The target was a PilZ domain-containing protein from Desulfobulbaceae, possibly a single domain of it: MIERRRFNRVSCNARVSLTLCDSYKIKNRNDSPVTGEMIDFSLHGACLLPDKIQYGCRHIFNSTQHHNDYIIRLEYISDDENNSLVTYGNSAWYNQSSFDNADRIRFKLGIEFLEDQDQDILRNFYAKLANRQNAEKGWLKKLFRY

The starting design was an 83-residue minibinder: DSEKEYKEFIKELKKLMKKIEKRIKRRKEDDGDFGDENIEFIRSILLFAKQFFEEYSDNLSKKQKKIVQNIINDFEGLIKYER

The predicted pose of the binder on its target:
Amino acid sequence: MIERRRFNRVSCNARVSLTLCDSYKIKNRNDSPVTGEMIDFSLHGACLLPDKIQYGCRHIFNSTQHHNDYIIRLEYISDDENNSLVTYGNSAWYNQSSFDNADRIRFKLGIEFLEDQDQDILRNFYAKLANRQNAEKGWLKKLFRY
Amino acid sequence: DSEKEYKEFIKELKKLMKKIEKRIKRRKEDDGDFGDENIEFIRSILLFAKQFFEEYSDNLSKKQKKIVQNIINDFEGLIKYER
Repeated sequence: MIERRRFNRVSCNARVSLTLCDSYKIKNRNDSPVTGEMIDFSLHGACLLPDKIQYGCRHIFNSTQHHNDYIIRLEYISDDENNSLVTYGNSAWYNQSSFDNADRIRFKLGIEFLEDQDQDILRNFYAKLANRQNAEKGWLKKLFRY
Repeated sequence: DSEKEYKEFIKELKKLMKKIEKRIKRRKEDDGDFGDENIEFIRSILLFAKQFFEEYSDNLSKKQKKIVQNIINDFEGLIKYER
């Protein structure tokens, strides 16, 4: 039976770090992580805007699809050290996105989390993002009362 | 070592090129064009090559730089020709 209910995606603008790991979660020796933005999050995956498609000598999307040698280690970058997120996934899809001038091309990268990830950690992170989104909406309502 | 990084890049690039060649051949047999998904994949390959060159150019020999630049130019031409 296919689970019909999925948690909704929460929009966000969170800084993240991507590292390619083998299937045993061992980091690649060429260890410069790729930073970027996470633009939405759910309990099953995320949509990212990585700063690069290149990780060392690897094409990120091609290298981390389900049948390939690597997985993505996704880490949330935060000033608040409480409840940081580290989770693992495969790339599921991508499309090209242009948010800058013609000389800077970005792409969206869809991540599907591995099934063995700690669900309590994911739920806690989801709740934090949802609370931040609700607080911002509440502030906007207060501004427009007059 | 620059030779190691260059060889690994070329190996990865060959995998990408082989994959896209199969997809384009199949698409053209069915529909007569490259298809938007294949064009986006080609653009991702171009971006990958440019970013590798930007990060590793100081580690490449003059000959290797020319080869990578020619690859970049070839992909740029391919994208321009189709779109």

Binder helix 1 lay along target loop residues Cys57, Arg58 and His59 and reached Asn62 and Gln65. Helix 2 met the same loop between Lys52 and His59, as well as target strand residues Tyr94 to Gln96. All structures and binding effects were computed, and are plausible estimates rather than measurements. Each variant was made from and compared with the current lead, initially the starting design.

## Variant 1: Glu12Asp/Gln51Arg

Binder Glu12, in helix 1, lay against target Arg58 and hydrogen-bonded to the His59 backbone. Binder Gln51, in helix 2, bonded to the backbone of target Ile53 and Gln54. Introduced into the current lead, the mutations produced a large loss in predicted binding. No reliable pose emerged, perhaps because shorter Asp and longer Arg misplaced their hydrogen-bonding groups.

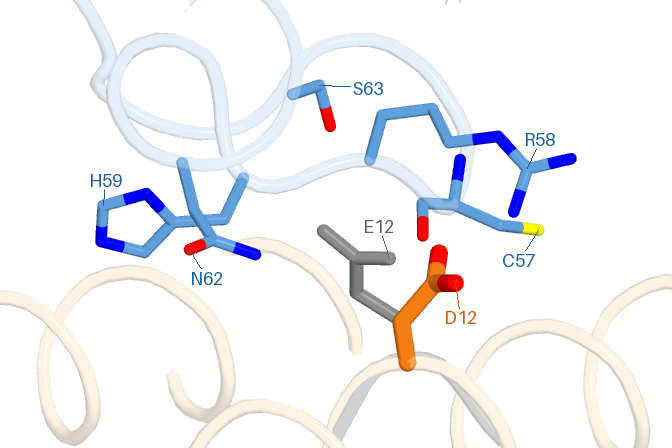
Glu12Asp is overlaid on the lead's pose, with the old side chain gray, the new one orange, and target Cys57, Arg58, His59, Asn62 and Ser63 blue. These views use one predicted model apiece and draw its polar contacts as dashes; only those that persist from model to model count as bonds in the text.

## Variant 2: Glu12Ser/Glu55Asp

Binder Glu12 bonded to target His59, while Glu55 in helix 2 formed a salt bridge with target Lys52 and a hydrogen bond with Gln54. After the mutations, the binder was predicted to hold far more loosely and could not be placed reliably. Either shortened side chain may have lacked reach.

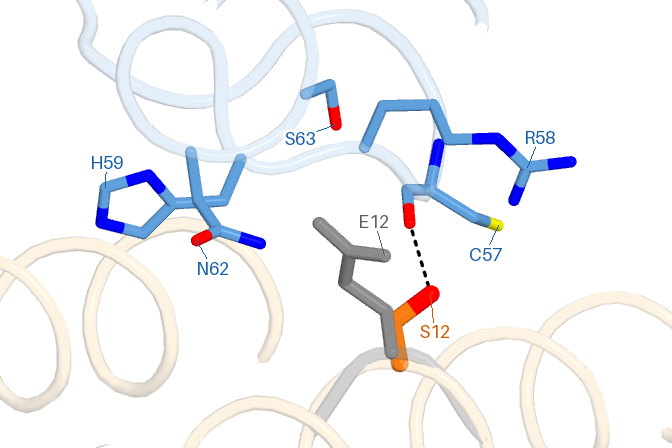
Glu12Ser is shown with target Cys57, Arg58 and His59.

## Variant 3: Glu40Ile/Gln51Lys

Binder Glu40, in helix 2, touched target Asn95 and bonded to the Gln96 backbone; binder Gln51 bonded to the target loop. The predicted result was that binding deteriorated sharply. The pose was uncertain, but lost hydrogen bonds or a positive charge near target Lys52 could have contributed.

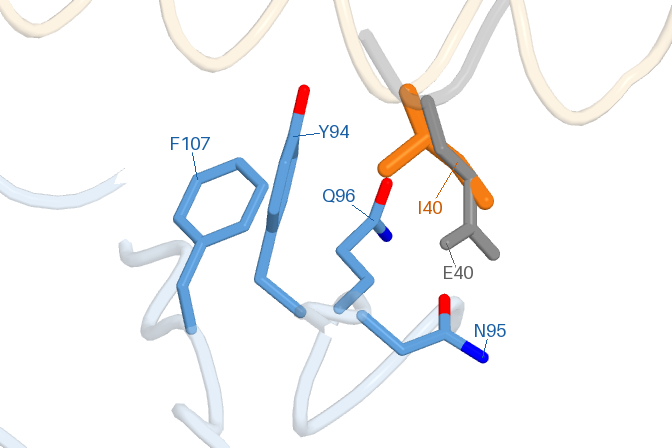
Glu40Ile is shown with target Tyr94, Asn95 and Gln96.

## Variant 4: Asp30Glu/Phe41Leu

Binder Asp30, in helix 1, had no lasting target contact, whereas Phe41 in helix 2 rested on target Tyr94 and bonded to it through its own backbone. With these mutations, affinity was expected to stay about the same, and the lead was kept. Binder Glu30 remained unengaged and Leu41 met target Phe61. New links from binder Glu40 to target Ser97 and binder Arg43 to target Asp100 may have offset the lost contact.

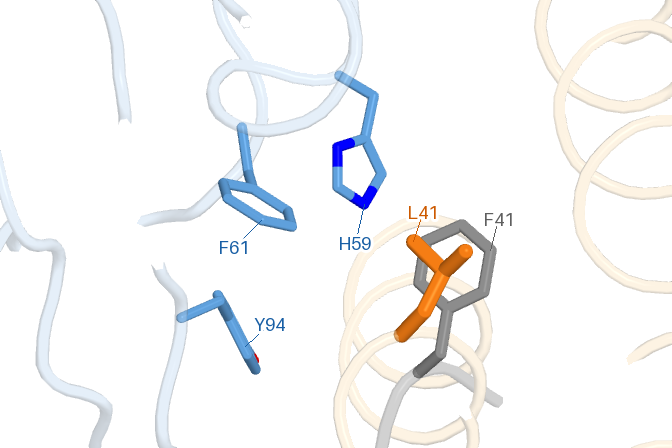
Phe41Leu is shown with target His59, Phe61 and Tyr94.

## Variant 5: Glu8Phe/Ile45Gln

Binder Glu8, in helix 1, rested on target Cys57, and Ile45 in helix 2 grazed target His59. The pair greatly weakened predicted binding, leaving no dependable pose. Phe may have crowded the loop, or polar Gln may have disturbed the binder's own packing.

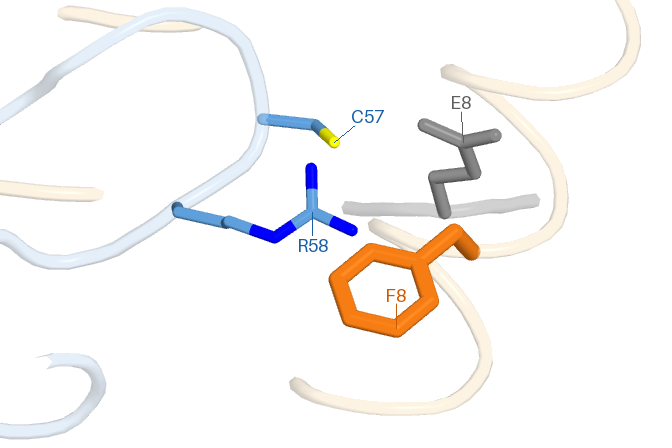
Glu8Phe is shown with target Cys57 and Arg58.

## Variant 6: Leu16Thr/Gln51Leu

Binder Leu16, in helix 1, covered target His59 and Asn62, while binder Gln51 bonded to target Ile53 and Gln54. For modelled binding, the pair was very harmful. No trustworthy complex resulted, possibly because Thr offers less nonpolar surface and a Leu side chain cannot hydrogen-bond.

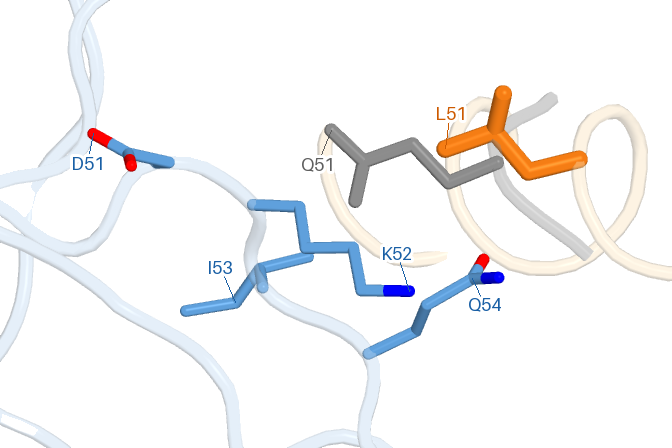
Gln51Leu is shown with target Lys52, Ile53 and Gln54.

## Variant 7: Phe48His/Phe52Leu

In helix 2, binder Phe48 lay against target Gln54, Cys57, Arg58 and His59, and binder Phe52 brushed target Gln54, Gly56 and Cys57. Introduced into the lead, the mutations produced a large predicted loss in binding. The placement was unresolved; the loop may need the broad hydrophobic surface that both changes reduced.

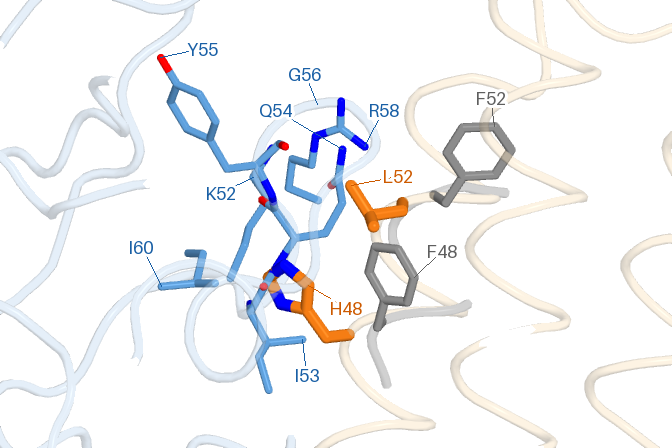
Phe48His/Phe52Leu is overlaid on the lead's pose near target Gln54, Gly56 and Arg58.

## Variant 8: Phe41Trp/Ile45Leu

Binder Phe41 contacted target Tyr94, and binder Ile45 skimmed target His59. After the mutations, the binder was predicted to hold more loosely. Trp41 met target Phe61 and Asn62, and Leu45 still only skimmed His59. Binder Glu12 lost its packing against target His59, and binder Lys19 its bond to target Gln65, suggesting that helix 1 had shifted.

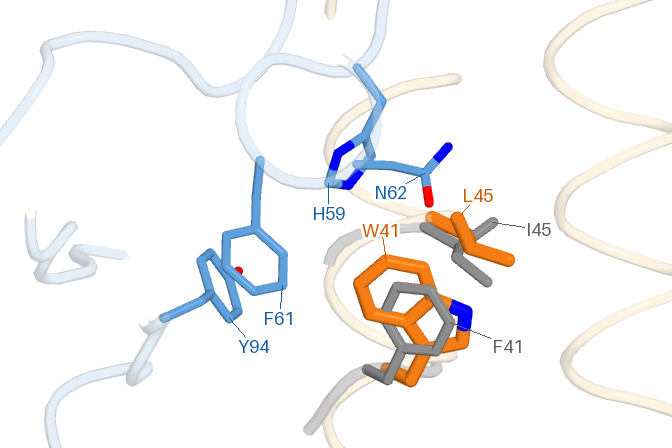
Phe41Trp/Ile45Leu is shown with target His59, Phe61, Asn62 and Tyr94.

## Variant 9: Gln51Thr/Glu55Asp

Binder Gln51 and Glu55 held the target stretch from Lys52 to Gln54. The predicted result was that binding held roughly steady, so the lead stood. Thr51 touched target Gln54 without the backbone bonds, and Asp55 disengaged. Added contacts from binder Glu40 to target Ser97, and binder Phe41 to target Phe61 and Asn62, may have compensated. This tolerance cast suspicion on Glu12Ser in variant 2.

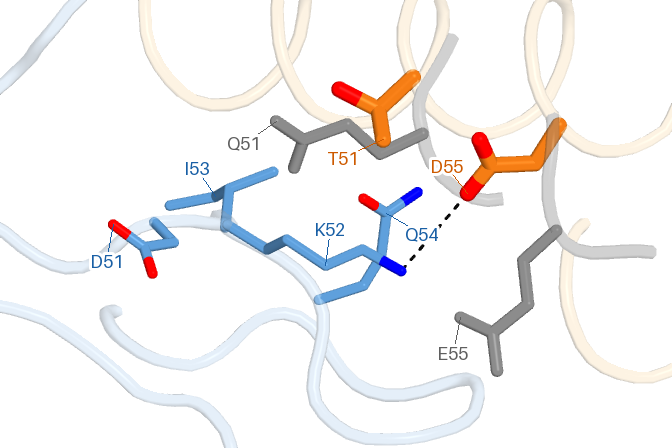
Gln51Thr/Glu55Asp is shown with target Lys52, Ile53 and Gln54.

## Variant 10: Phe9Glu/Leu16Glu

In helix 1, binder Phe9 grazed target Cys57, and binder Leu16 covered target His59 and Asn62. The mutations severely weakened predicted binding and gave no credible pose. Placing charges at these nonpolar positions probably disrupted the interface or the fold.

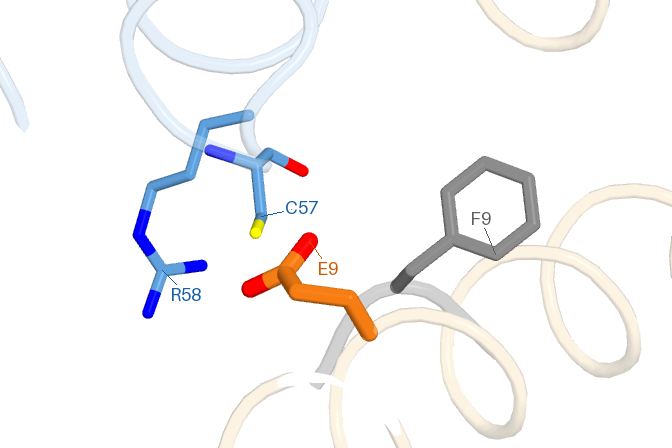
Phe9Glu is shown with target Cys57 and Arg58.

## Variant 11: Glu12Ala/Phe48Leu

Binder Glu12 and Phe48 both contacted target Arg58 and His59. For computed binding, replacing them was very harmful. The pose was uncertain, plausibly because Ala removed a hydrogen bond and Leu a flat ring from the same patch.

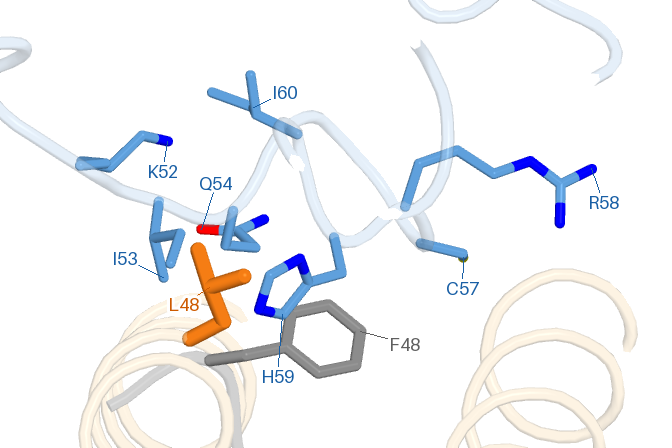
Phe48Leu is overlaid on the lead's pose near target Gln54, Cys57, Arg58 and His59.

## Variant 12: Phe48Asn/Gln51Met

Binder Phe48 lay across the target loop, and binder Gln51 bonded to its backbone. Introduced together, the mutations produced a steep drop in predicted binding, with no reliable placement. Exchanging nonpolar for polar at 48, and the reverse at 51, may have mismatched both sites.

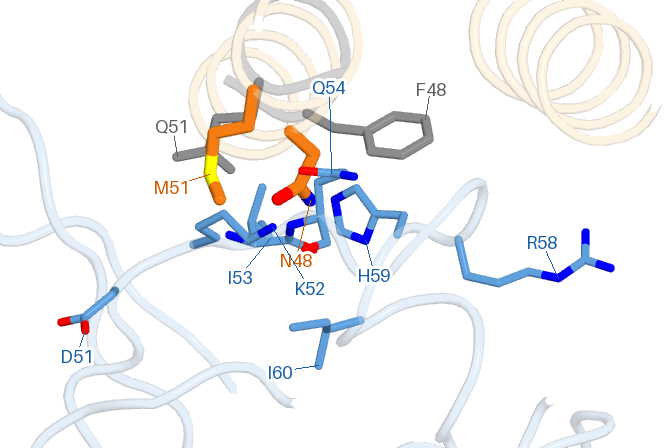
Phe48Asn/Gln51Met is overlaid on the lead's pose near target Ile53, Gln54, Arg58 and His59.

## Variant 13: Glu8Thr/Glu12Thr

Binder Glu8 and Glu12 lined target Cys57 to His59. After the mutations, the binder was predicted to hold far more loosely, and its position was unresolved. Thr removed negative charge near target Arg58 and, being β-branched, may also have destabilized helix 1.

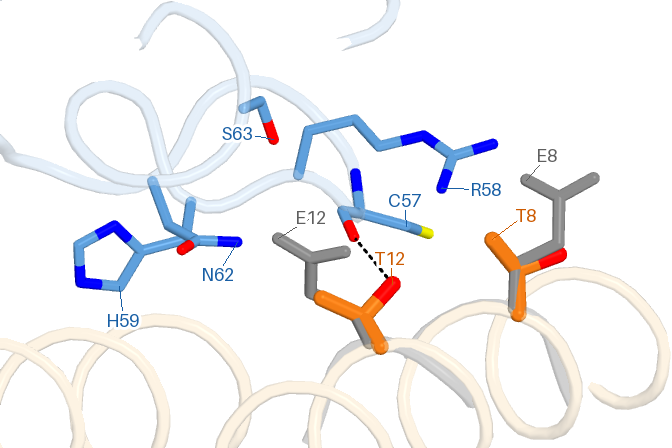
Glu8Thr/Glu12Thr is shown with target Cys57, Arg58 and His59.

## Variant 14: Glu12Phe/Gln51Met

Binder Glu12 and Gln51 each bonded to the target loop's backbone. With these replacements, affinity was expected to fall sharply. No dependable pose was found, possibly because neither hydrophobic side chain could reproduce those bonds.

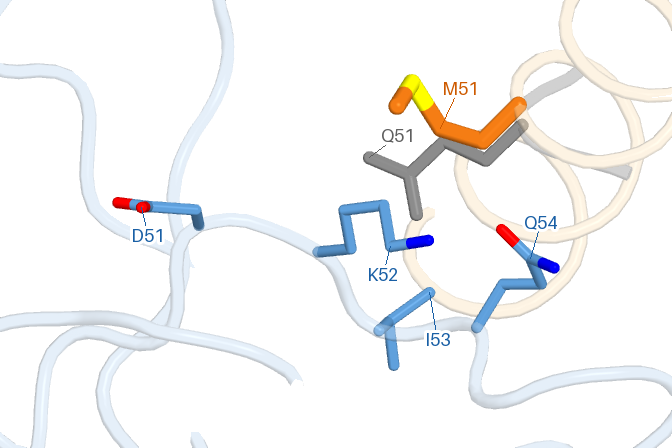
Gln51Met is overlaid on the lead's pose near target Lys52, Ile53 and Gln54.

## Variant 15: Phe9Pro/Phe48Ile

Binder Phe9 lightly touched target Cys57, while binder Phe48 spanned the surrounding loop. The pair greatly weakened modelled binding and left the complex ill-defined. Pro may have broken helix 1, and Ile may have filled the ring's space poorly.

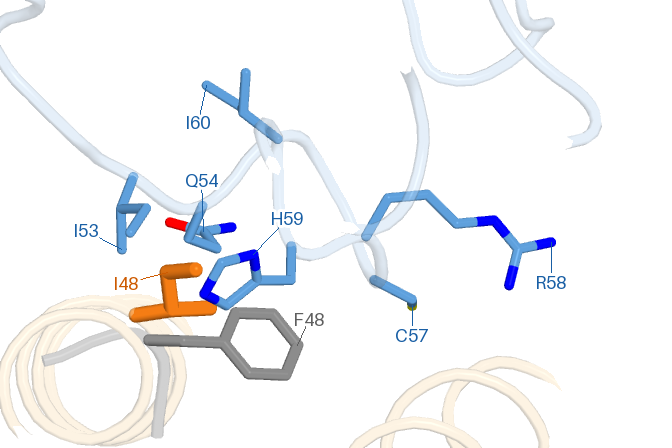
Phe48Ile is overlaid on the lead's pose near target Gln54, Cys57, Arg58 and His59.

## Variant 16: Glu8Asp/Phe52Tyr

Binder Glu8 rested on target Cys57, and binder Phe52 brushed target Gln54, Gly56 and Cys57. With these mutations, affinity was expected to increase, and the variant became the current lead.

Asp8 still met target Cys57, and Tyr52 only brushed target Gln54 and Gly56. Binder Glu12 gained a salt bridge with target Arg58, and binder Glu40 gained hydrogen bonds to target Ser97. Packing was lost between binder Glu5 and target Cys57, and between binder Gln51 and target Gln54. These conservative changes may have seated the binder better, though neither could be credited alone.

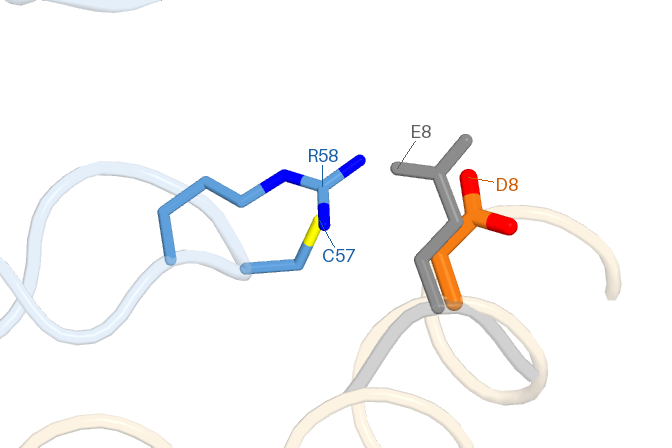
Glu8Asp is shown with target Cys57 and Arg58.

## Variant 17: Glu21Lys/Glu40Gln

Binder Glu21, in helix 1, had no persistent target contact; binder Glu40 touched target Asn95 and bonded to Gln96 and Ser97. The pair improved predicted binding and was carried forward.

Lys21 stayed unengaged, while Gln40 kept target Asn95 and the Gln96 backbone bond but lost Ser97. The contacts did not explain the gain. Less negative charge near target Asp100 was one possibility, but the two mutations were not separated.

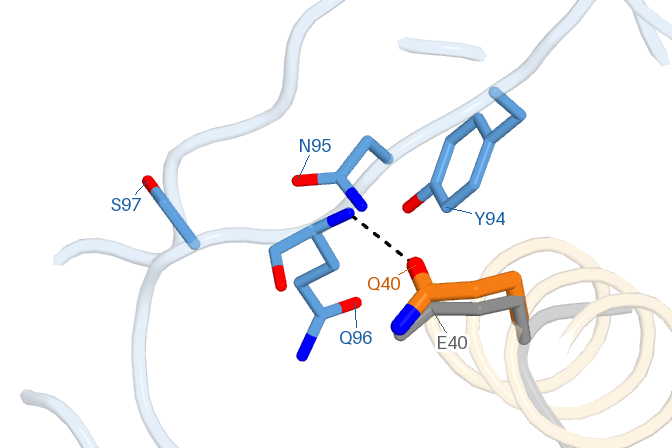
Glu40Gln is shown with target Asn95, Gln96 and Ser97.

## Variant 18: Leu16Gln/Tyr52Gln

Binder Leu16 covered target His59 and Asn62, and binder Tyr52 skimmed target Gln54 and Gly56. For predicted binding, the pair was very harmful, and no reliable pose remained. As with Thr and Glu, a polar residue at 16 may have spoiled the packing, although the lost ring could also have mattered.

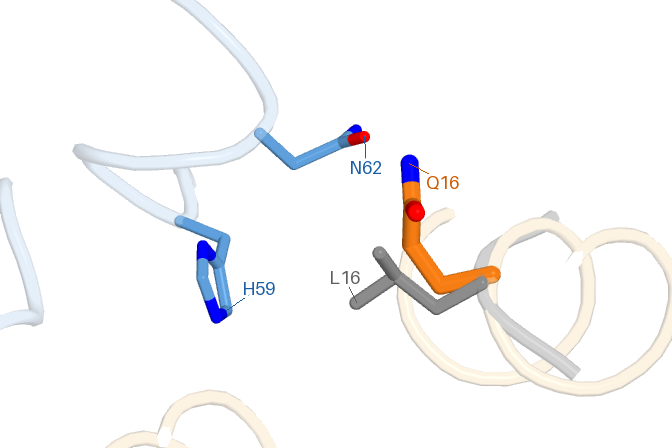
Leu16Gln is overlaid on the lead's pose near target His59 and Asn62.

## Variant 19: Ser44Phe/Glu55Lys

Binder Ser44, in helix 2, bonded to target His59 and touched Tyr94; binder Glu55 paired with target Lys52. Introduced into the current lead, the mutations produced a large loss in predicted binding. The pose was uncertain, but Phe probably overfilled a tight site, and Lys may have repelled target Lys52.

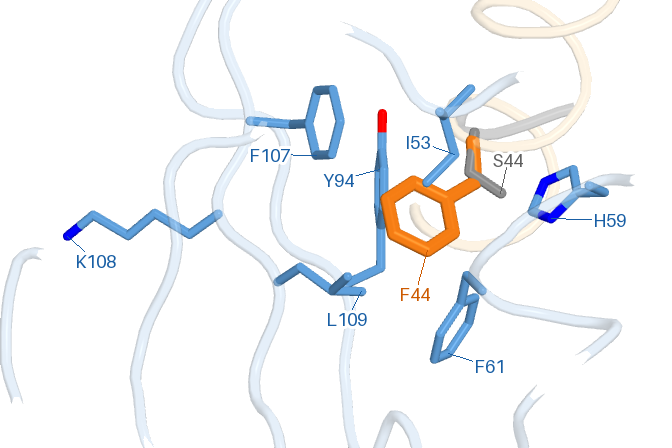
Ser44Phe is overlaid on the lead's pose near target His59, Phe61, Tyr94 and Phe107.

## Final design and target preferences

The best design was variant 17, carrying Glu8Asp/Glu21Lys/Glu40Gln/Phe52Tyr: DSEKEYKDFIKELKKLMKKIKKRIKRRKEDDGDFGDENIQFIRSILLFAKQYFEEYSDNLSKKQKKIVQNIINDFEGLIKYER

It was predicted to bind far better than the starting design, with a confidently modelled interface.

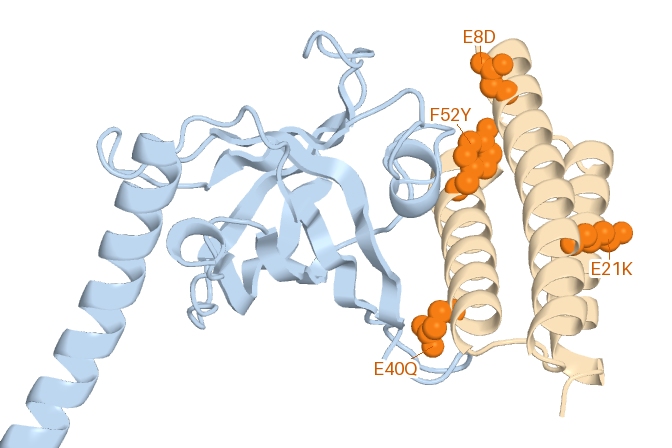
The final complex is shown with the target pale blue, the binder pale orange and the mutated side chains as orange spheres.

Because mutations came in pairs, preferences at single positions remained inferences. The predictions favored a binder built around target Cys57 to His59: Glu at 12 for the Arg58 salt bridge and His59 backbone bond, nonpolar Leu at 16, small polar Ser at 44, and Phe at 48. Every variant altering one of these fared far worse.

Around that center, they favored Asp8 together with Tyr52, and Gln40 together with Lys21. Binder Gln51 and Glu55 engaged target Lys52 to Gln54, although Thr and Asp were jointly tolerated, as was Leu at 41. Binder Lys19, Arg43 and Leu47 were never varied, and supplied, respectively, hydrogen bonds to target Asn62 and Gln65, a salt bridge to Asp100, and hydrophobic contact with Ile53, Ile105 and Phe107.

The predictions argued against replacing binder Glu12 or Phe48, and against polar residues at 16, bulk at 44, positive or hydrophobic residues at 51, and Glu or Pro at 9.